# Substitutions in a minibinder against a Rhodococcus DUF6292 protein

The target is a DUF6292 domain-containing protein from Rhodococcus.

Target sequence: MTEQMLVDATVGLGFERYVQRVAVGVGAGIEQWCCRREHPLEAYIALDRTVPRFPGREVALLWEETCGWALAVETRSGEDLIVLGYLGEHAVPTPDAVADFAATLGTRSPHWVMNRPLADSDETARELRSYSGSAYA

Starting binder sequence: MRRFLPRDLVRAAAKVWRADPDADAGDQVLSNTITFDRRDGSATRTLIFPADANVPRSVRPLYDGEGGRYIVVRFRIVGDRIIISATLDPELPR

This is the structural model for those sequences.
Amino acid sequence: MTEQMLVDATVGLGFERYVQRVAVGVGAGIEQWCCRREHPLEAYIALDRTVPRFPGREVALLWEETCGWALAVETRSGEDLIVLGYLGEHAVPTPDAVADFAATLGTRSPHWVMNRPLADSDETARELRSYSGSAYA
Amino acid sequence: MRRFLPRDLVRAAAKVWRADPDADAGDQVLSNTITFDRRDGSATRTLIFPADANVPRSVRPLYDGEGGRYIVVRFRIVGDRIIISATLDPELPR
């Protein structure tokens, strides 16, 4: 049972390194992001941005292993986040690609994917492992 | 099971950092993760630093959280590592 929920150690390390590099790319310090290294893999990066449609609401990047990156607006405590759109290409784009995606927040973005995409789990694991040799930036 | 809002997780980390405003250990972090306990709905953020990192040594073990919750902070030194954990909404008393 416990073994079935565990993430391979190299994938887990690679995931944390990948998320850290994305956080650096969007200017988020260590206090603004965290990740879950157990299935389902998840990450959260707070952004210092707002959008006109949701004034006064915090904005975040979310990552989930089945759908990749999303931009979202935080609602009140105890409620789910409102997803504005998904990056949609594949689950582990480069940190620069995620930064470009995040930069479209509050502007014109005709390329956001509105439907939740489905990621290839084997490809995702392979790409995350490629980050396991990296140090924190 | 109730989801924690991302801001609760971020604020738990900030409370640890604000215990020493002169601390500058962000670039020394070795691990920055969160776990969720399905049994009691708690979330724990765990930070791991080298033993010589410039991190606060005297943070309070208990902070006010949001919505009437508490944040319990634990320090441990294990070998060459400092492990700081912050648990939102833990069982009390211990």

All structures and outcomes here are computed predictions, not measurements, and real binding may differ.

## Trial 1: p.Arg38Trp

Binder loop residue Arg38 lies near another positive charge, target Arg36. Carrying p.Arg38Trp, the binder is predicted to be weaker than the starting design, which remains the incumbent. The variant cannot be placed reliably on the target, so contacts do not explain why removing an apparent repulsion fails to help.

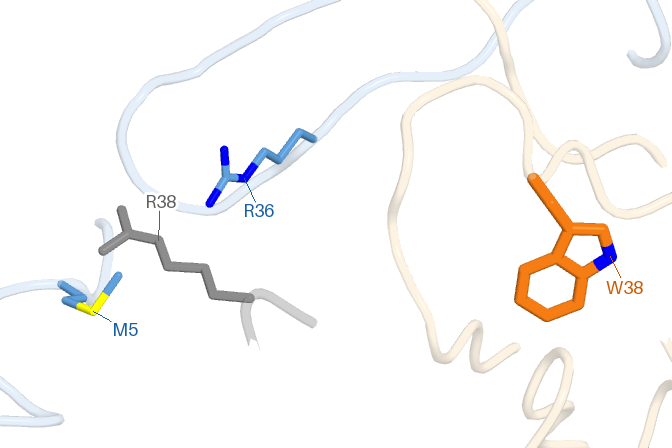
The p.Arg38Trp variant laid onto the earlier pose near target Met5 and Arg36, with the old side chain gray, the new one orange and target residues blue. Each close-up shows one of several predicted models, with close polar atoms joined by dashes; the text follows the consensus of the predictions, so the two can differ.

## Trial 2: p.Arg3Asn

Arg3, in the binder's N-terminal loop, only grazes target Asp80. The p.Arg3Asn variant is expected to bind more tightly and becomes the incumbent. Asn3 makes no lasting contact, but binder Asn32 gains packing against target Cys34 and a backbone hydrogen bond with target Cys35, suggesting an indirect benefit.

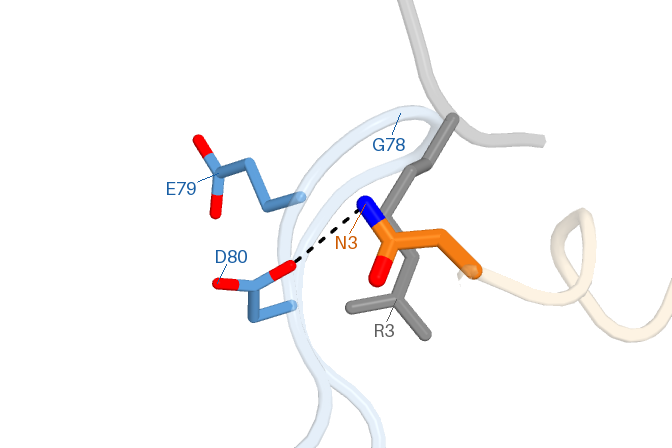
The p.Arg3Asn site near target Gly78, Glu79 and Asp80, with the old binder laid onto the new pose.

## Trial 3: p.Leu30Glu

Leu30, in the binder's first strand, hydrogen-bonds through its backbone to target Arg17. Following p.Leu30Glu, the binder is predicted to hold less tightly, so leucine stays. The bond persists and binder Leu5 gains contact with target Ala43 and Tyr44, but glutamate forms no salt bridge. It may simply suit the strand less well.

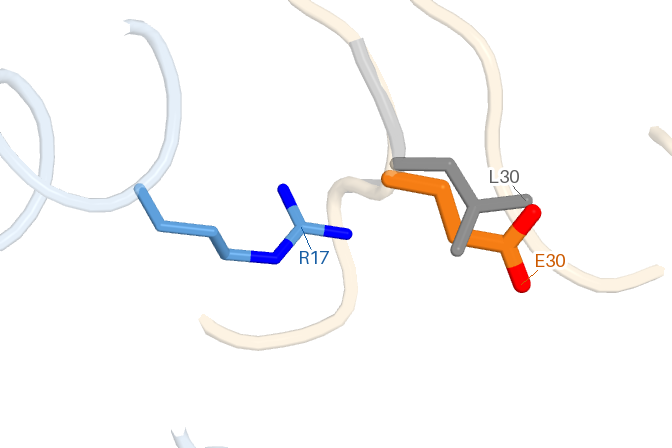
The p.Leu30Glu site beside target Arg17.

## Trial 4: p.Val29Lys

Consider p.Val29Lys, at a binder loop position that rests on target Ile30. Predicted affinity falls far below the incumbent's, and valine stays. No dependable binding arrangement emerges, plausibly because a long, charged side chain is a poor partner for that nonpolar spot.

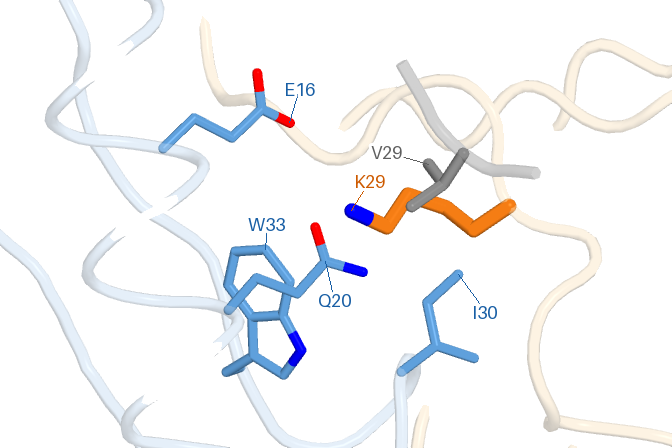
The p.Val29Lys site among target Glu16, Gln20, Ile30 and Trp33.

## Trial 5: p.Leu30Ile and p.Asn32Val

In the binder's first strand, the Leu30 backbone bonds to target Arg17. Binder Asn32 hydrogen-bonds with target Glu16, Ile30, Trp33 and Cys35 and lies against target Trp33 and Cys34. Introduce p.Leu30Ile with p.Asn32Val and you get a steep decline in predicted binding, so neither is kept. The variant's placement is uncertain. Valine cannot supply asparagine's side-chain hydrogen bonds, a plausible cause, although either substitution could be responsible.

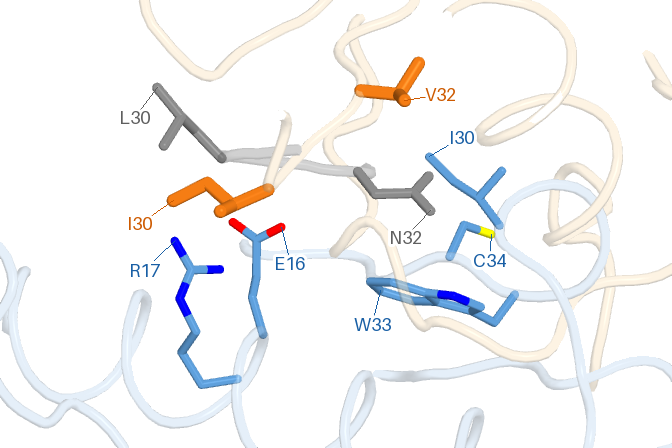
The p.Leu30Ile and p.Asn32Val variant laid onto the earlier pose near target Glu16, Arg17, Ile30, Trp33 and Cys34.

## Trial 6: p.Phe4Tyr and p.Ala14Arg

Binder loop residue Phe4 touches target Glu42 and Tyr44, while Ala14, in the binder's first helix, touches target Glu31. The computed effect of p.Phe4Tyr with p.Ala14Arg on binding is favorable, and both enter the incumbent.

The binder shifts on the target. Its Tyr4 contacts target Glu42, adding a backbone hydrogen bond, and its Arg14 adds salt bridges to target Asp48 and Glu58, the latter released by binder Arg7. Binder Met1 also reaches target Leu62 and Leu81. Charge pairing may help, but neither substitution can be credited alone.

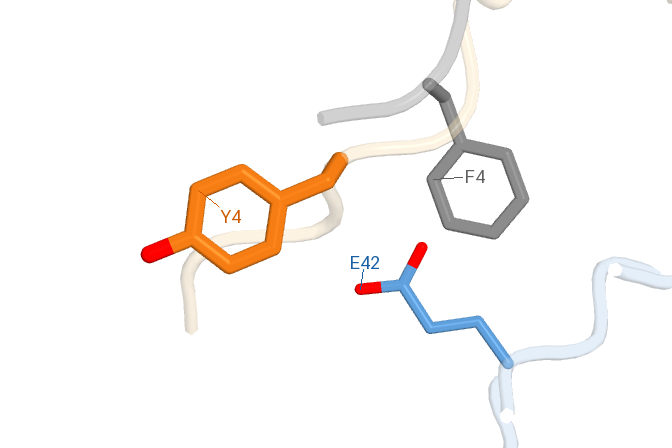
The p.Phe4Tyr site beside target Glu42, with the old binder laid onto the new pose.

## Trial 7: p.Arg7Trp

Binder helix residue Arg7 lies against target Tyr44 and Leu81 and hydrogen-bonds to the target loop at Thr75, Arg76 and Glu79. Carrying p.Arg7Trp, the binder is predicted to be far weaker, and the incumbent stands. Tryptophan touches target Tyr44, Glu74 and Gly78, but arginine's hydrogen bonds vanish, as do those from binder Asp8 and Arg11 to target Ser77. The rigid ring may fit poorly beside this loop.

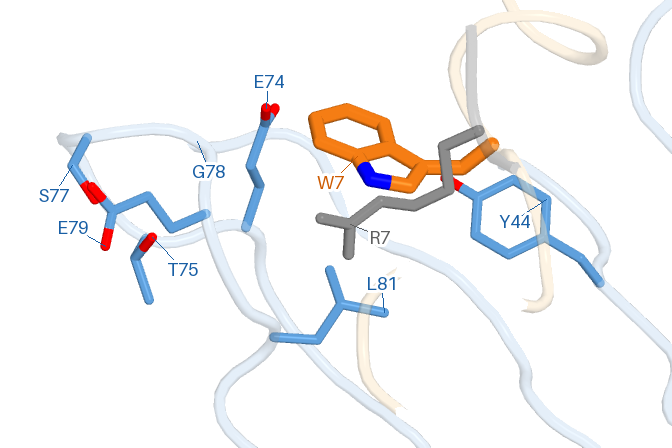
The p.Arg7Trp site with target Tyr44, Glu74, Thr75, Ser77 and Gly78.

## Trial 8: p.Asn3Tyr and p.Asp8Leu

Binder Asn3 now brushes target Glu42, Ala43, Leu62 and Leu81, and binder helix residue Asp8 hydrogen-bonds to target Ser77. The variant with p.Asn3Tyr and p.Asp8Leu is expected to bind less tightly and is dropped. Tyr3 meets both target leucines and bonds to target Glu64, but Leu8 has no stable partner and binder Met1 loses its hold on those leucines. The trade may be unfavorable, with each substitution's share unclear.

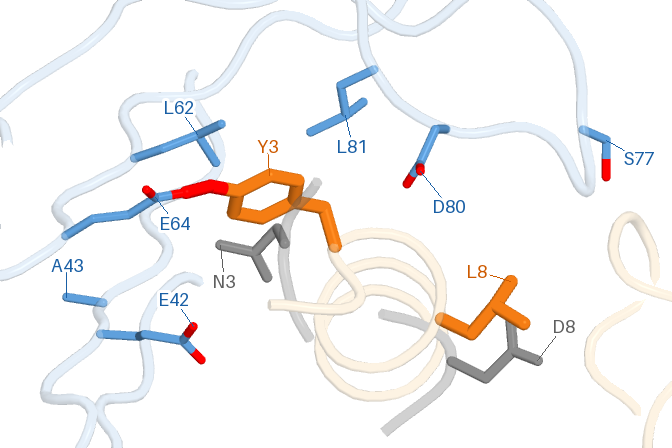
The p.Asn3Tyr and p.Asp8Leu sites with target Leu62, Glu64, Ser77 and Leu81.

## Trial 9: p.Arg7Ser

Binder Arg7 still spans target Tyr44 and the loop around target Thr75. Following p.Arg7Ser, the binder is predicted to hold about as tightly as the incumbent, which is retained. Serine keeps only the Tyr44 contact, and binder Pro6 joins it there. Arginine's hydrogen bonds thus seem dispensable, which points to bulk as tryptophan's problem.

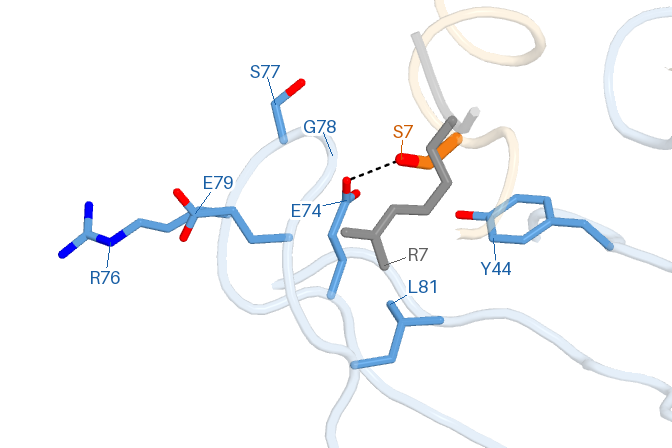
The p.Arg7Ser site with target Tyr44, Glu74, Arg76, Glu79 and Leu81.

## Trial 10: p.Trp17Lys

Consider p.Trp17Lys, where the binder's helix covers target Ile30 and Glu31. Modelled affinity is sharply lowered, so tryptophan stays. The variant has no trustworthy position on the target. Although lysine could in principle pair with glutamate, it probably cannot replace the broad ring over target Ile30.

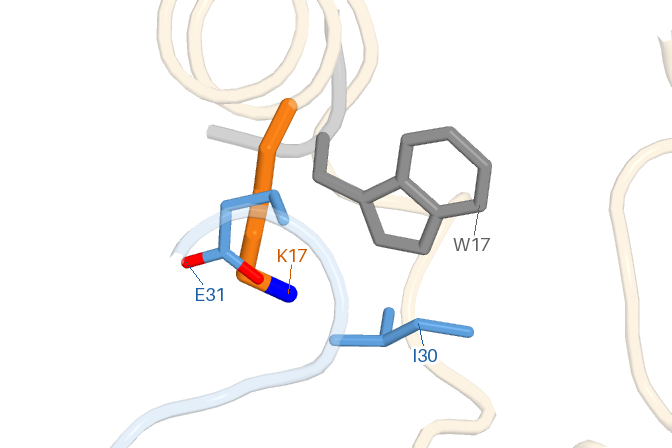
The p.Trp17Lys site beside target Ile30 and Glu31.

## Trial 11: p.Ala12Val

Binder helix residue Ala12 has no consistent target contact. Introduce p.Ala12Val and you get a large decline in predicted binding, so alanine stays. Valine finds no partner either, and hydrogen bonds to target Thr75, Ser77 and Leu81 disappear elsewhere. Its β-branched side chain may unsettle the helix.

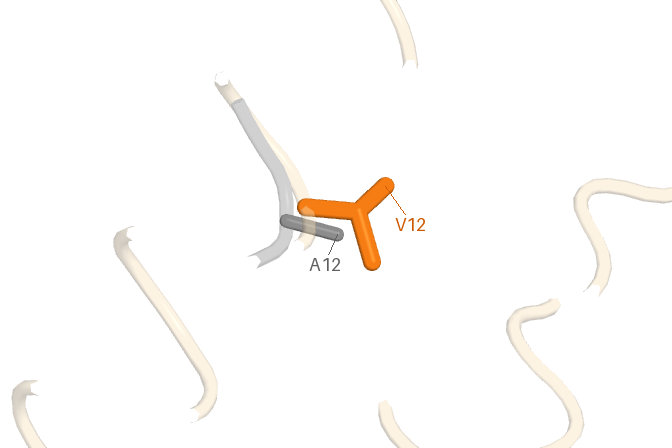
The p.Ala12Val site, with no target residue close enough to draw.

## Trial 12: p.Ala13Ser

Next along the binder's helix, Ala13 skims target Glu31. The computed effect of p.Ala13Ser on binding is detrimental, and the incumbent stands. Serine makes the same faint contact, while binder Arg18 loses its salt bridge to that glutamate. Serine's lower helix preference is a possible cause.

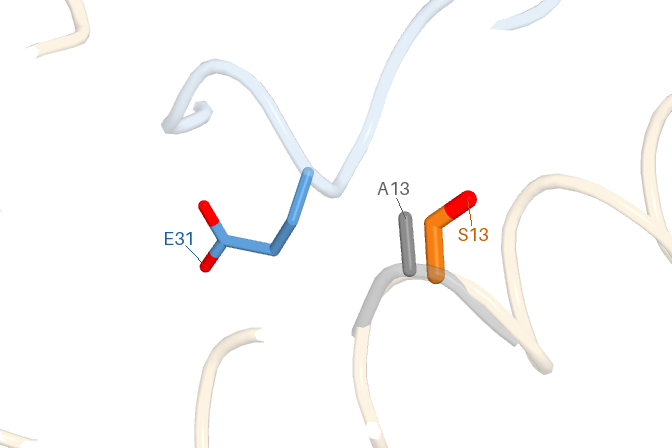
The p.Ala13Ser site beside target Glu31.

## Trial 13: p.Leu47Gln

Leu47, in the binder's second strand, just reaches target Ile30. The p.Leu47Gln variant is expected to bind more tightly and becomes the incumbent. Glutamine's contact is equally marginal, and binder Asp8 and Arg11 lose their hydrogen bonds to target Ser77. The contacts do not explain the gain.

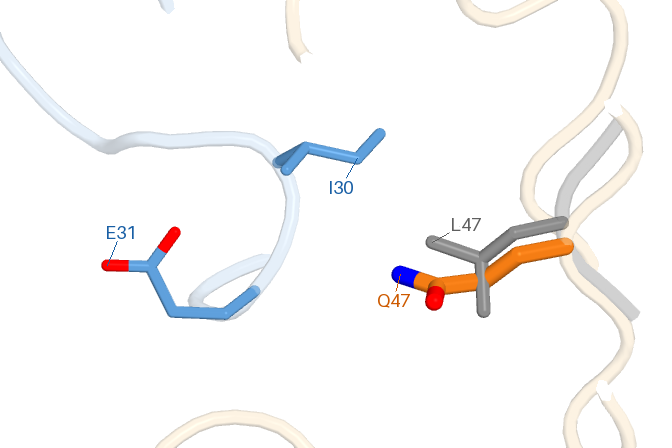
The p.Leu47Gln site near target Ile30 and Glu31.

## Trial 14: p.Arg39Leu

Binder loop residue Arg39 has no regular partner on the target. Following p.Arg39Leu, the binder is predicted to hold much less tightly, so arginine stays. Leucine also stays unengaged, while binder Arg14 loses its salt bridge to target Glu58. Reduced positive charge might matter, but the local contacts offer no explanation.

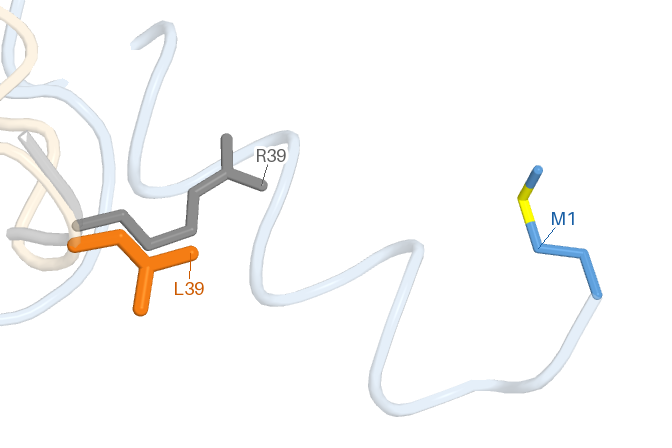
The p.Arg39Leu site with target Met1.

## Trial 15: p.Asn3Tyr

Consider p.Asn3Tyr alone, with binder Asn3 now resting on target Leu62. Predicted affinity is lowered, and asparagine stays. Tyrosine touches both target Leu62 and Leu81, so added contact is no guarantee of improvement. Since asparagine also outperforms arginine here, a compact side chain may fit best.

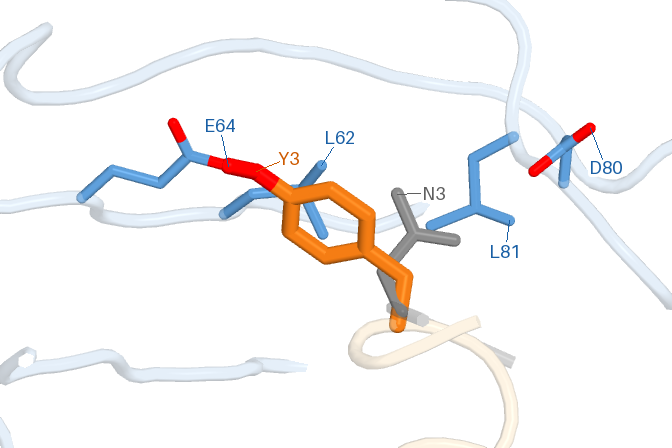
The p.Asn3Tyr site among target Leu62, Glu64, Asp80 and Leu81.

## Trial 16: p.Ile34Glu

Ile34, in the binder's first strand, sits against target Cys34 and pairs backbones with target Cys35. Introduce p.Ile34Glu and you get a decline in predicted binding, so isoleucine stays. Both contacts survive, but binder Phe36 leaves target Arg36. A nonpolar, β-branched residue probably supports this strand better.

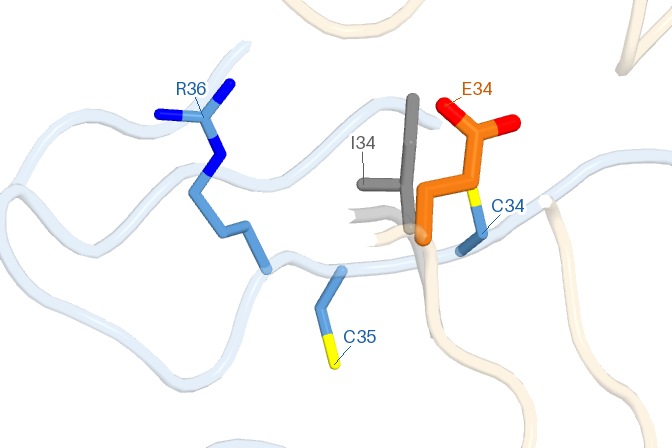
The p.Ile34Glu site along target Cys34, Cys35 and Arg36.

## Trial 17: p.Arg14Tyr

Binder Arg14 lies against target Glu31 and forms a salt bridge with target Glu58. The computed effect of p.Arg14Tyr on binding is roughly neutral, and the incumbent is retained. Tyrosine covers target Glu31 and Gln32, so its packing may make up for the lost charge pair.

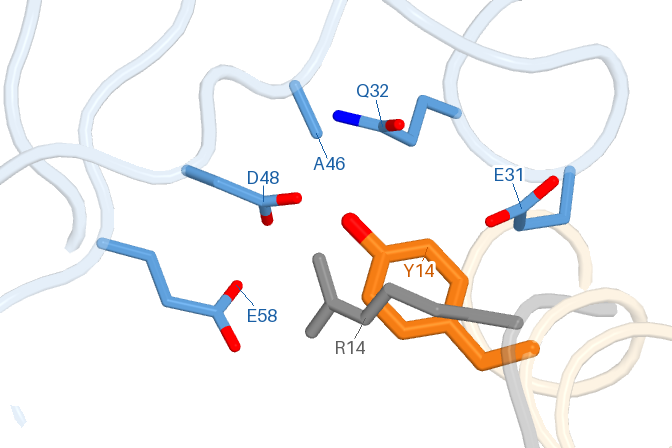
The p.Arg14Tyr site with target Glu31, Gln32, Asp48 and Glu58.

## Trial 18: p.Val10His and p.Thr33Pro

Binder helix residue Val10 touches target Tyr44, and binder strand residue Thr33 touches target Arg37. Carrying p.Val10His and p.Thr33Pro, the binder is predicted to be far weaker, so neither is kept. Histidine contacts target Gln32, Tyr44 and Ala46, while proline only grazes target Glu16 and Cys35. Binder Asn32 loses its backbone bond to target Cys35. Proline may distort the strand pairing, though histidine could also contribute.

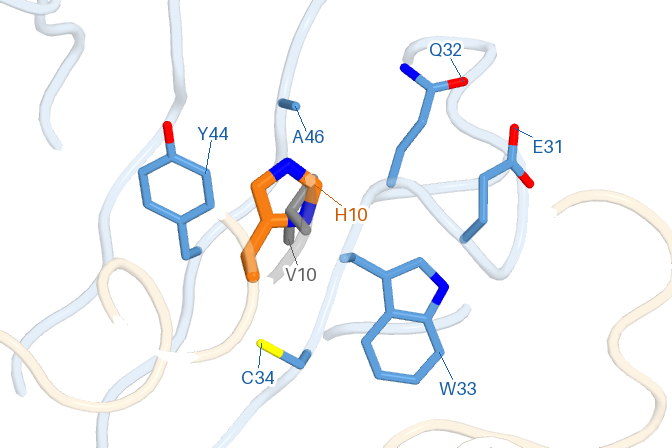
The p.Val10His site among target Gln32, Trp33, Cys34, Tyr44 and Ala46.

## Trial 19: p.Arg45Leu

Arg45, in the binder's second strand, hydrogen-bonds to the backbone of target Ile30 and Trp33 and leans on target Cys34. The p.Arg45Leu variant is expected to bind more tightly and becomes the incumbent. Leucine scarcely reaches target Cys34, but binder Tyr4 now nestles against target Tyr44, Leu62 and Leu81. Removing a charge that is costly to bury may let the binder settle better.

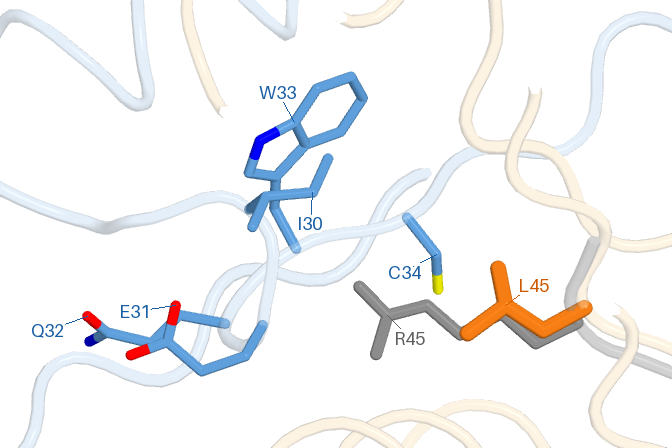
The p.Arg45Leu site beside target residues Ile30 through Cys34.

## The resulting design

The best design carries p.Arg3Asn, p.Phe4Tyr, p.Ala14Arg, p.Arg45Leu and p.Leu47Gln. It is predicted to bind far better than the start, with a confidently modelled interface.

Final binder sequence: MRNYLPRDLVRAARKVWRADPDADAGDQVLSNTITFDRRDGSATLTQIFPADANVPRSVRPLYDGEGGRYIVVRFRIVGDRIIISATLDPELPR

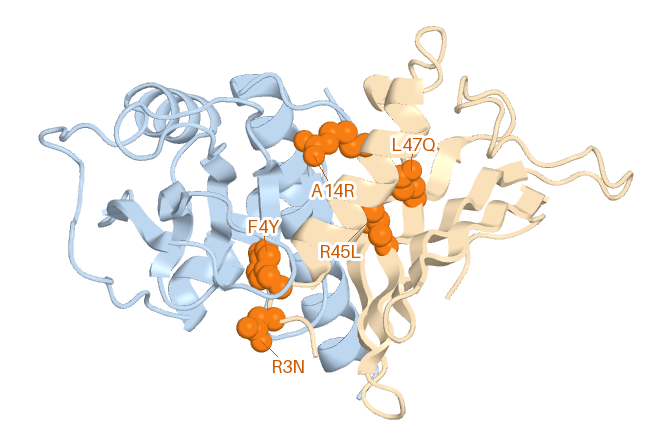
The final complex, with the target pale blue, the binder pale orange and side chains that differ from the start as orange spheres.

## What this target wants from a binder

The predictions favor a binder strand that pairs with target Cys35 through a polar Asn32 and a nonpolar Ile34. Alongside, binder Ser31, Thr33 and Phe36 meet target Glu16, Arg37 and Arg36, respectively. They also favor nonpolar cover for target Ile30, supplied by binder Trp17 and Val29.

Binder Tyr4, Pro6, Arg7 and Val10 gather around target Tyr44, while binder Arg14 and Arg18 face the acidic patch of target Glu31, Asp48 and Glu58. Not every charged contact appears necessary, since serine at binder position 7 or tyrosine at 14 does about as well. Among the other binder residues tried, the predictions prefer compact asparagine at 3, leucine at 45 and glutamine at 47.

In the binder, they argue against lysine at 17 or 29, glutamate at 30 or 34, bulky rings at 3 or 7, replacing the helix alanines at 12 and 13, and hydrophobic replacements for Arg38 or Arg39. Valine at 32 and proline at 33 also look risky, although each appears only alongside another substitution.